A nanobody against a plasmid stabilization protein

The target was a plasmid stabilization protein from Nitrospirota, with the sequence: MLKLKLEKSFVRKISKIIKHSSAIEDKLSKTFNLLQQDPFNPLLKTHPLAGFLKGLYSCSLTHNIRIVFKLNNDIVHLVNIGTHDEVYKKIL

The starting nanobody, numbered sequentially rather than by an antibody scheme, was: QLQLVESGGGLVQAGGSLRLSCTASGSAQFMGWFRQGPGKEREFVAYINTRSGSTYYADSVKGRFTISRDNAKNTLYLQMNSLKSEDTAVYYCAAAKVSPDIWRVWGKGTRVTVSS

Modelled complex:
Amino acid sequence: MLKLKLEKSFVRKISKIIKHSSAIEDKLSKTFNLLQQDPFNPLLKTHPLAGFLKGLYSCSLTHNIRIVFKLNNDIVHLVNIGTHDEVYKKIL
Amino acid sequence: QLQLVESGGGLVQAGGSLRLSCTASGSAQFMGWFRQGPGKEREFVAYINTRSGSTYYADSVKGRFTISRDNAKNTLYLQMNSLKSEDTAVYYCAAAKVSPDIWRVWGKGTRVTVSS
């Protein structure tokens, strides 16, 4: 199984999102489990990103919310979360 | 809805030992212990990654406390040895579903008093 590494900014974002939704928290937990097993599981709908986001991937959390991550060896680095427009604006 | 129930707290002499238990109604990837001493903020004690079995300890308890889990009983333990007066606190079992930086499920706590 792959290791997850949650960047500090990612942790802050999910903390705010799940504060008001236990359903989103449960979906995050399931999504993290799938990412650790296989980041390219069809249920994740993972695709590579282009442009200034080249080298990163996007996967689906909900219909409207995506997770951006980077793969290094056996580590999935979780770097951003948000709507399509939010995740395409800037990553840091 | 995940629920956590602690037990095993009590009065113990300095240098003594005590084992805390926490029974969980379900699973979570991270389970841990926190404590709140008199007049202090709640502080981290230890956590375990329930998938990998990896454990993590606060420096103040390293070598004295051992966190463990019985998967069959869905029960978390904290073995506390070489107890000191500064270990006096209410001890809380906690669970985190997504990150060990976000603890959203808490027990009601069990009191540990270490007398000199």
């Amino acid at each position: 199984m792959l290791k997850l590494k949650l960047e500090k900014s990612f942790v802050r974002k999910i903390s705010k999102i799940i504060k008001h939704s236990s359903a989103i928290e449960d979906k995050l937990s399931k999504t993290f489990n799938l990412l650790q097993q296989d980041p390219f599981n069809p249920l994740l709908k993972t695709h590579p990103l282009a442009g200034f986001l080249k080298g990163l991937y996007s996967c689906s959390l909900t219909h409207n919310i995506r997770i951006v991550f980077k793969l290094n060896n056996d580590i999935v680095h979780l770097v951003n979360i948000g709507t399509h427009d939010e995740v395409y604006k800037k990553i840091l | 809805q995940l629920q956590l129930v602690e037990s095993g707290g009590g009065l113990v002499q300095a240098g003594g030992s005590l084992r805390l238990s926490c029974t969980a109604s379900g699973s979570a990837q991270f389970m841990g212990w926190f404590r709140q001493g008199p007049g202090k903020e709640r502080e981290f004690v230890a956590y375990i990654n329930t998938r990998s079995g990896s454990t993590y300890y606060a420096d103040s308890v390293k070598g004295r406390f051992t966190i463990s889990r019985d998967n069959a009983k869905n029960t978390l333990y904290l073995q506390m040895n070489s107890l000191k007066s500064e270990d006096t606190a209410v001890y809380y079992c906690a669970a985190a579903k997504v990150s060990p930086d976000i603890w959203r499920v808490w027990g009601k706590g069990t009191r540990v008093t270490v007398s000199s």

All structures, and all verdicts on whether a substitution helped, harmed or left binding alone, were computed rather than measured.

The first variant carried I102V in the binder's third hypervariable loop (CDR3) and was predicted to bind better than the starting design. Isoleucine had rested against V11, I14, S15 and I18 on a target helix; valine, one carbon smaller, touched only S15 and I18. The whole pose shifted. Binder F30 met target L6, and binder N49 and R51 formed hydrogen bonds to the backbone of target L4, while binder R104 gave up its packing against I18 and E25. The smaller side chain may have let the nanobody settle against the target strand. This variant became the parent, the design on which further substitutions were made.

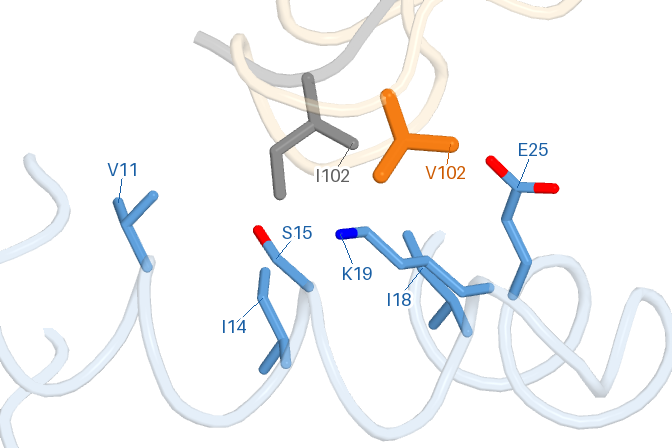
I102V beside target V11, I14, S15 and I18, with the old side chain gray, the new one orange and target residues blue. Throughout, dashed lines are the polar contacts of just the one model drawn; the text counts only contacts that most of the models share.

With R104L, the nanobody was predicted to bind far worse. In the parent, this CDR3 arginine formed a salt bridge with target E25 and hydrogen bonds to the backbone of I18 and K19, at the end of a helix. The variant could not be placed on the target with confidence, but the likely difficulty was that leucine's hydrocarbon side chain offers neither a charge nor a hydrogen-bond donor. The parent was kept.

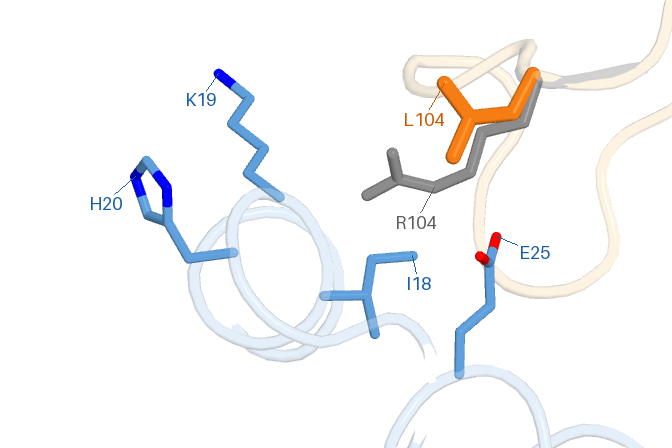
R104L laid onto the parent's pose, near target I18, K19, H20 and E25.

R104N, at the same position, made the nanobody far less likely to bind, by the model, and no reliable pose emerged. Asparagine can donate hydrogen bonds, but it is neutral and much shorter than arginine. Polarity alone therefore seemed insufficient to link the target's backbone carbonyls with the carboxylate of E25, and arginine stayed.

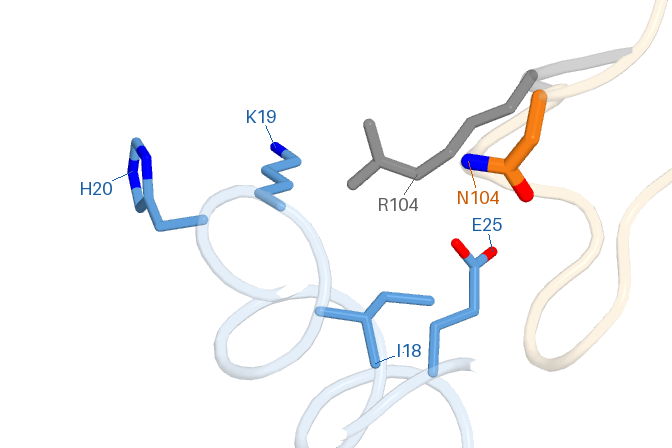
R104N superimposed on the parent's pose, with target I18, K19, H20 and E25.

The next variant, V98T, was predicted to bind much worse and was discarded. Binder V98 sat between two target helices, among I14, I18, L28, S29 and F32. Threonine has nearly the shape of valine but exchanges a methyl group for a hydroxyl. The modelled complex was too uncertain to interpret, although burying a hydroxyl in this largely hydrophobic pocket would plausibly cost more in lost hydration than it returned.

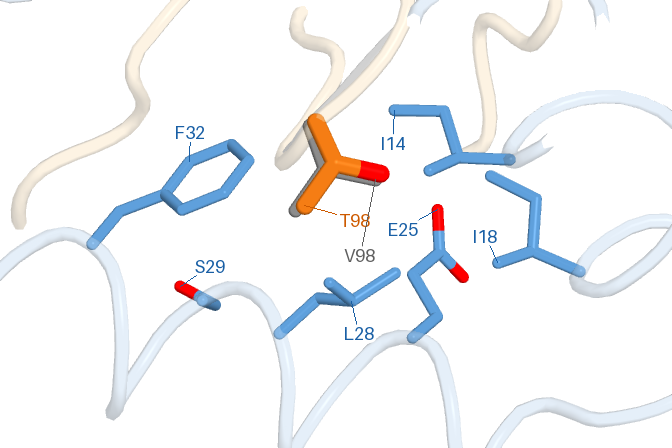
V98T laid onto the parent's pose, among target I14, I18, L28, S29 and F32.

P100L left the nanobody far less likely to bind, by the model. The parent's proline lay against target V11, whereas the variant had no dependable placement. Leucine could in principle supply a similar nonpolar contact, so the result suggested that proline's compactness, or its restraint of the CDR3 backbone, mattered. Proline was retained.

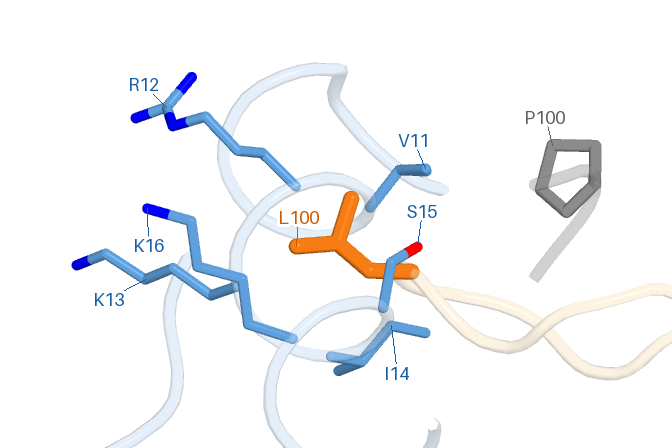
P100L overlaid on the parent's pose, beside target residues V11 to K16.

The substitution F30M, in CDR1, also gave a variant predicted to bind far worse. Binder F30 had leaned on L6 of the target strand, and without it no convincing complex was obtained. Methionine is hydrophobic too, but its flexible chain may have been a poor replacement for a broad, rigid ring, whether against L6 or in supporting the binder's own loop. It was not carried forward.

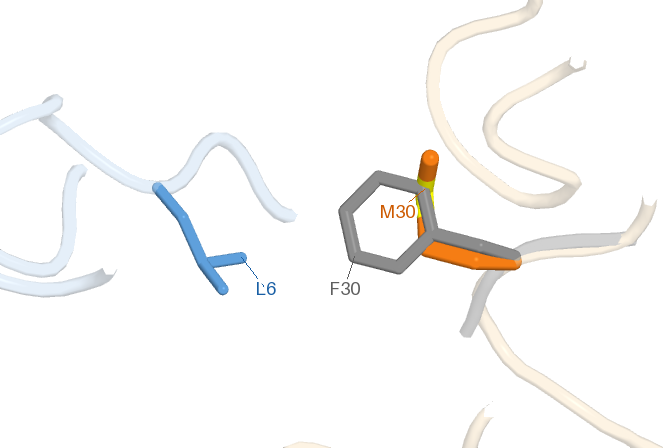
F30M laid onto the parent's pose, next to target L6.

The variant with R51N, in CDR2, was predicted to bind better. Arginine had made a backbone-to-backbone hydrogen bond with target L4, packed against L4 and Q36, and hydrogen-bonded to N33 and Q36. Asparagine showed only a hydrogen bond to the L4 backbone. Elsewhere, binder N49 lost its bond to L4, binder S52 its contact with K5, and binder V98 its contact with I18. These losses did not explain the improvement; possibly a short amide was cheaper to immobilize beside the strand than a long, charged side chain. This variant became the parent, now carrying I102V and R51N.

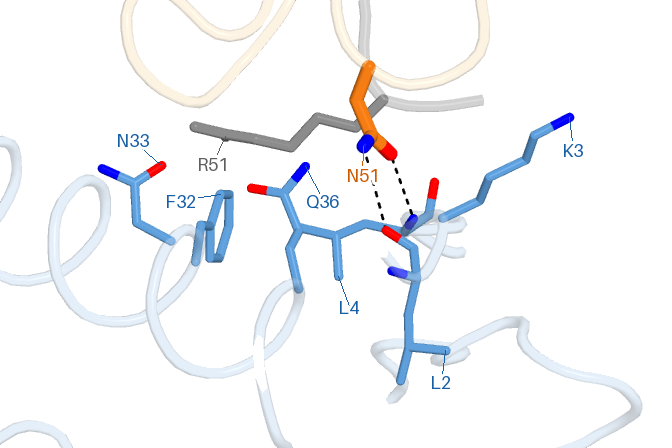
R51N with target L2, K3, L4, F32, N33 and Q36.

At the neighboring position, S52Q left predicted binding about the same. Serine had only grazed target K3, while glutamine reached the backbone of L4 with a hydrogen bond. Binder Q29 also gained contact with target F32, and binder D101 a hydrogen bond to S15. The added contacts brought no clear advantage, and serine remained.

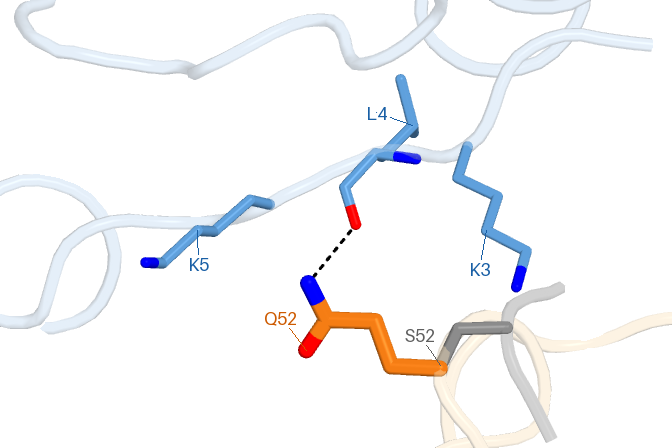
S52Q beside target K3, L4 and K5.

The S52R variant was about as likely to bind as the parent, by the model. Arginine lay along target L4 and K5, and binder Q29 picked up packing against F32 and a hydrogen bond to Q36. Any benefit may have been offset by holding a flexible, positive side chain near the target's lysines. The parent was unchanged.

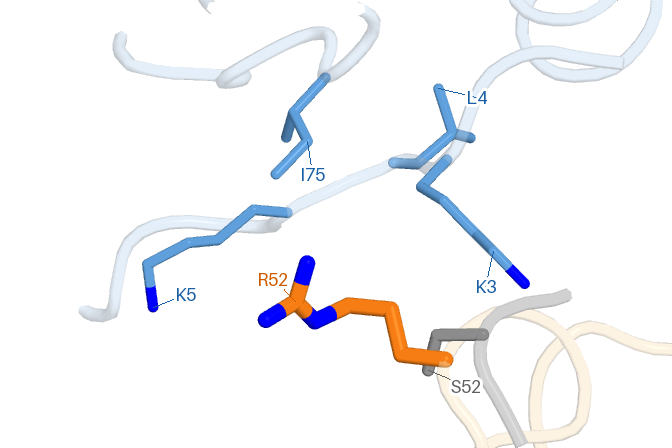
S52R beside target K3, L4, K5 and I75.

Back in CDR3, V98M produced a variant predicted to bind far worse. Methionine preserved valine's contacts with target L28, S29 and F32 but lost I14, instead touching E25 and hydrogen-bonding to it through the backbone. Binder R104 gained contact with S22, while binder N51 lost its bond to the L4 backbone. The longer side chain probably fitted the pocket differently and disturbed the attachment at the strand. Together with V98T, this suggested that the site required compactness as well as hydrophobicity, and valine was kept.

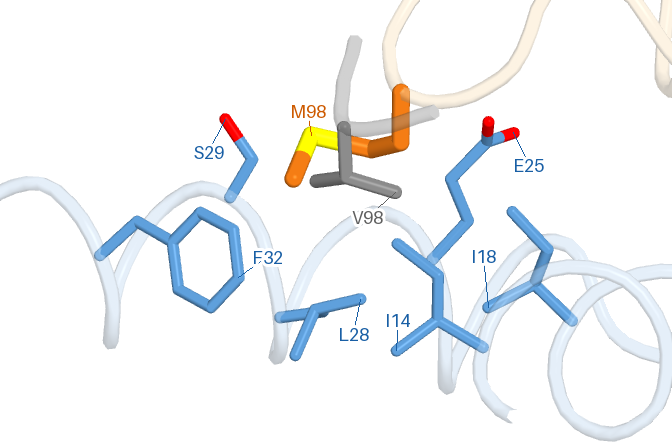
V98M among target I14, I18, E25, L28, S29 and F32.

S52D made no appreciable difference to predicted binding. Where serine had brushed target K3, aspartate found no lasting partner, despite its opposite charge to the nearby lysines. New contacts appeared from binder Q29 to F32, D101 to S15, and R104 to S22, again without net effect. In this parent, position 52 thus accepted neutral, positive and negative side chains, as might be expected at the solvent-exposed rim of an interface. The substitution was not adopted.

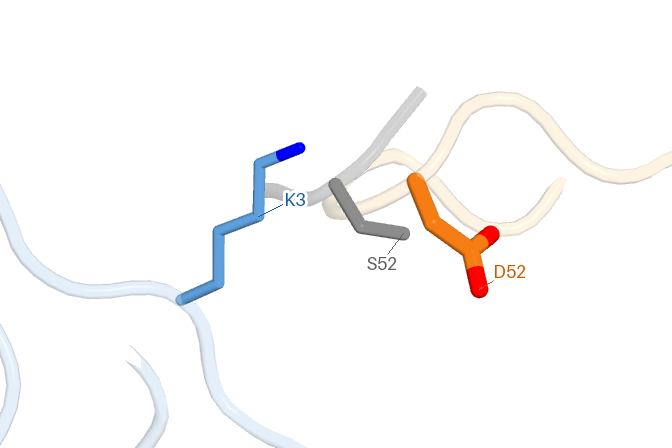
S52D near target K3.

R104K made the nanobody more likely to bind, by the model. Lysine maintained the salt bridge with target E25 and the hydrogen bond to the I18 backbone, gave up the bond to K19, and added packing against E25. Farther away, binder N49 recovered its bond to the L4 backbone, and binder Q29 engaged F32 and Q36. Unlike leucine or asparagine, lysine retained a positive charge on a long chain, and its smaller tip may have fitted the helix end more easily. The Q29 contacts were unlikely to be the whole explanation, since they had appeared with S52R to no advantage. R104K joined I102V and R51N in the new parent.

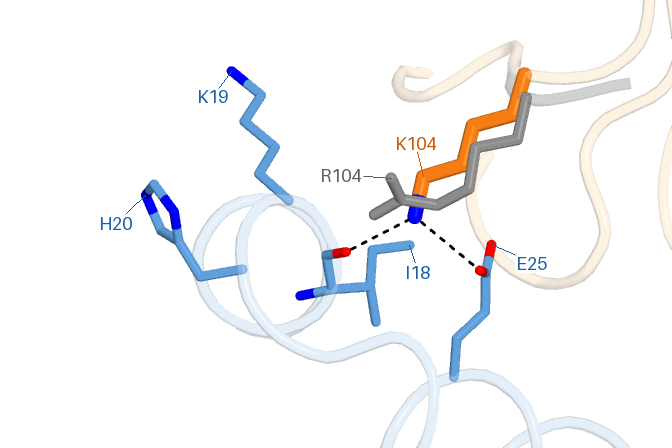
R104K with target I18, K19, H20 and E25.

The K104H variant was predicted to bind far worse than this parent. Lysine's contacts with target I18 and E25 gave way to a complex with no trustworthy pose. Histidine is shorter and mostly uncharged at neutral pH, which supported the inference that this site needed both reach and positive charge. Lysine stayed.

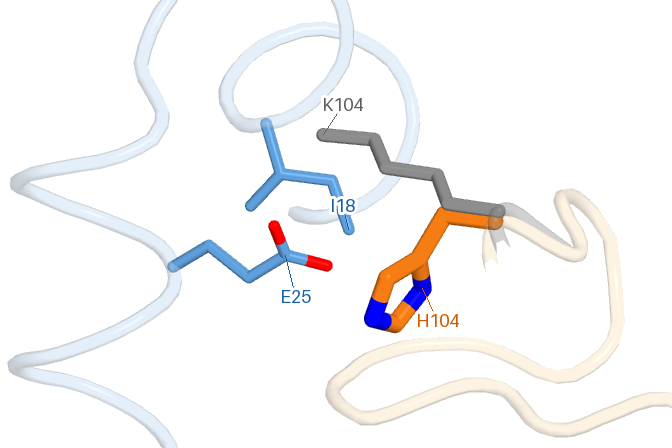
K104H laid onto the parent's pose, near target I18 and E25.

S52R was then tried in the lysine-containing parent, and the variant was far less likely to bind, by the model. Serine had by now settled against target K3, and the arginine variant could not be positioned reliably. The same substitution had been neutral when residue 104 was arginine, so its effect depended on a residue in another loop. Perhaps R104K had seated CDR2 more closely and left less room, although no contacts were available to confirm this. Serine was retained.

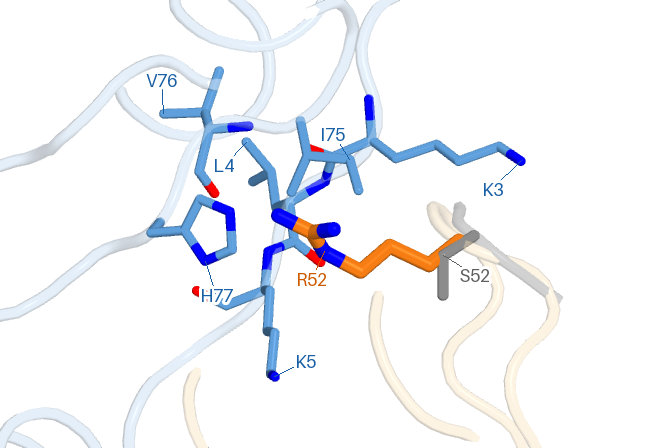
S52R overlaid on the parent's pose, with target K3, L4, K5, I75, V76 and H77.

With P100W, the nanobody was predicted to bind much worse. The small proline ring that touched target V11 was exchanged for a bulky indole, and the model found no secure arrangement. As with leucine, added size and lost backbone restraint were both possible causes, and the two variants could not separate them. The parent stood.

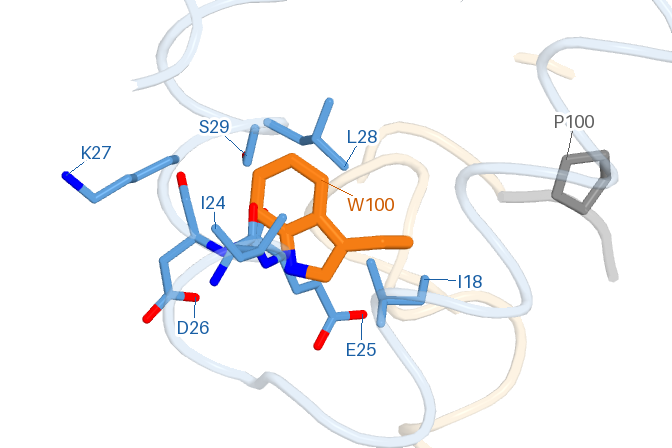
P100W laid onto the parent's pose, with target I18 and residues I24 to S29.

The S99A variant was far less likely to bind, by the model. Alanine preserved serine's packing against target I14 but could not make its hydrogen bond to S15. Binder D101 bonded to S15 instead and left V11, while the contacts of binder Q29 with F32 and N49 with L4 disappeared. The serine hydroxyl appeared to help register CDR3 on the helix, with consequences across the interface, and it was kept.

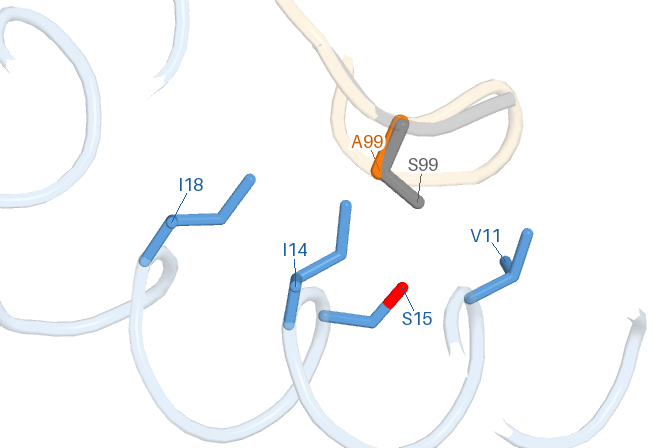
S99A beside target V11, I14, S15 and I18.

N51R restored the original residue at that position, and the variant was predicted to bind far worse. In the parent, asparagine hydrogen-bonded to the backbones of target L2 and L4 and touched K3 and Q36. Arginine resumed its earlier contacts with L4, N33 and Q36 but did not engage L2 or K3. Binder S52 moved from K3 to K5, and binder Q29 lost its hydrogen bond to Q36. The exchange had now favored asparagine in both directions, plausibly because its short amide suited the exposed backbone of the strand. The reversion was rejected.

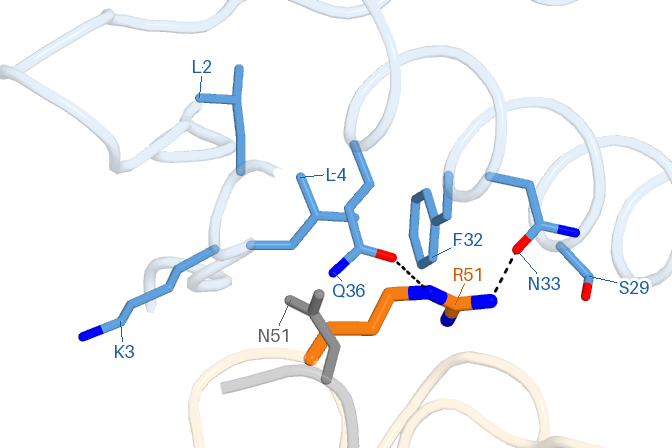
N51R with target L2, K3, L4, N33 and Q36.

The best design overall carried R51N, I102V and R104K, had a confidently modelled interface, and was predicted to bind far better than the starting nanobody. Its sequence was: QLQLVESGGGLVQAGGSLRLSCTASGSAQFMGWFRQGPGKEREFVAYINTNSGSTYYADSVKGRFTISRDNAKNTLYLQMNSLKSEDTAVYYCAAAKVSPDVWKVWGKGTRVTVSS

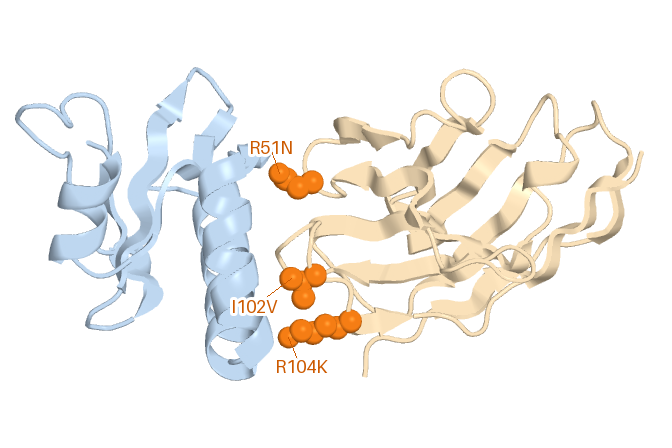
The final complex, with the target pale blue, the binder pale orange and the side chains that differ from the start shown as orange spheres.

The predictions favored a binder that held the target's helices with CDR3 and its strand with CDR1 and CDR2. At the helices, they called for a compact, nonpolar valine at binder position 98, in the pocket formed by target I14, I18, L28, S29 and F32. Beside it they favored a serine hydroxyl at 99 for target S15, proline at 100 against V11, and valine over isoleucine at 102. Position 104 needed a long, positive side chain, preferably lysine, to join target E25 to the I18 backbone. Binder K97 added a salt bridge to D26, and Q29 met F32 and Q36, although neither was varied. At the strand, the preferred residues were phenylalanine at 30 against target L6 and asparagine at 51 for the backbone of L2 and L4, with serine the safest choice at 52. The predictions argued against a polar or longer residue at 98, loss of the hydroxyl at 99, bulky replacements for P100, methionine at 30, neutral residues at 104 and, in the final design, arginine at 51 or 52.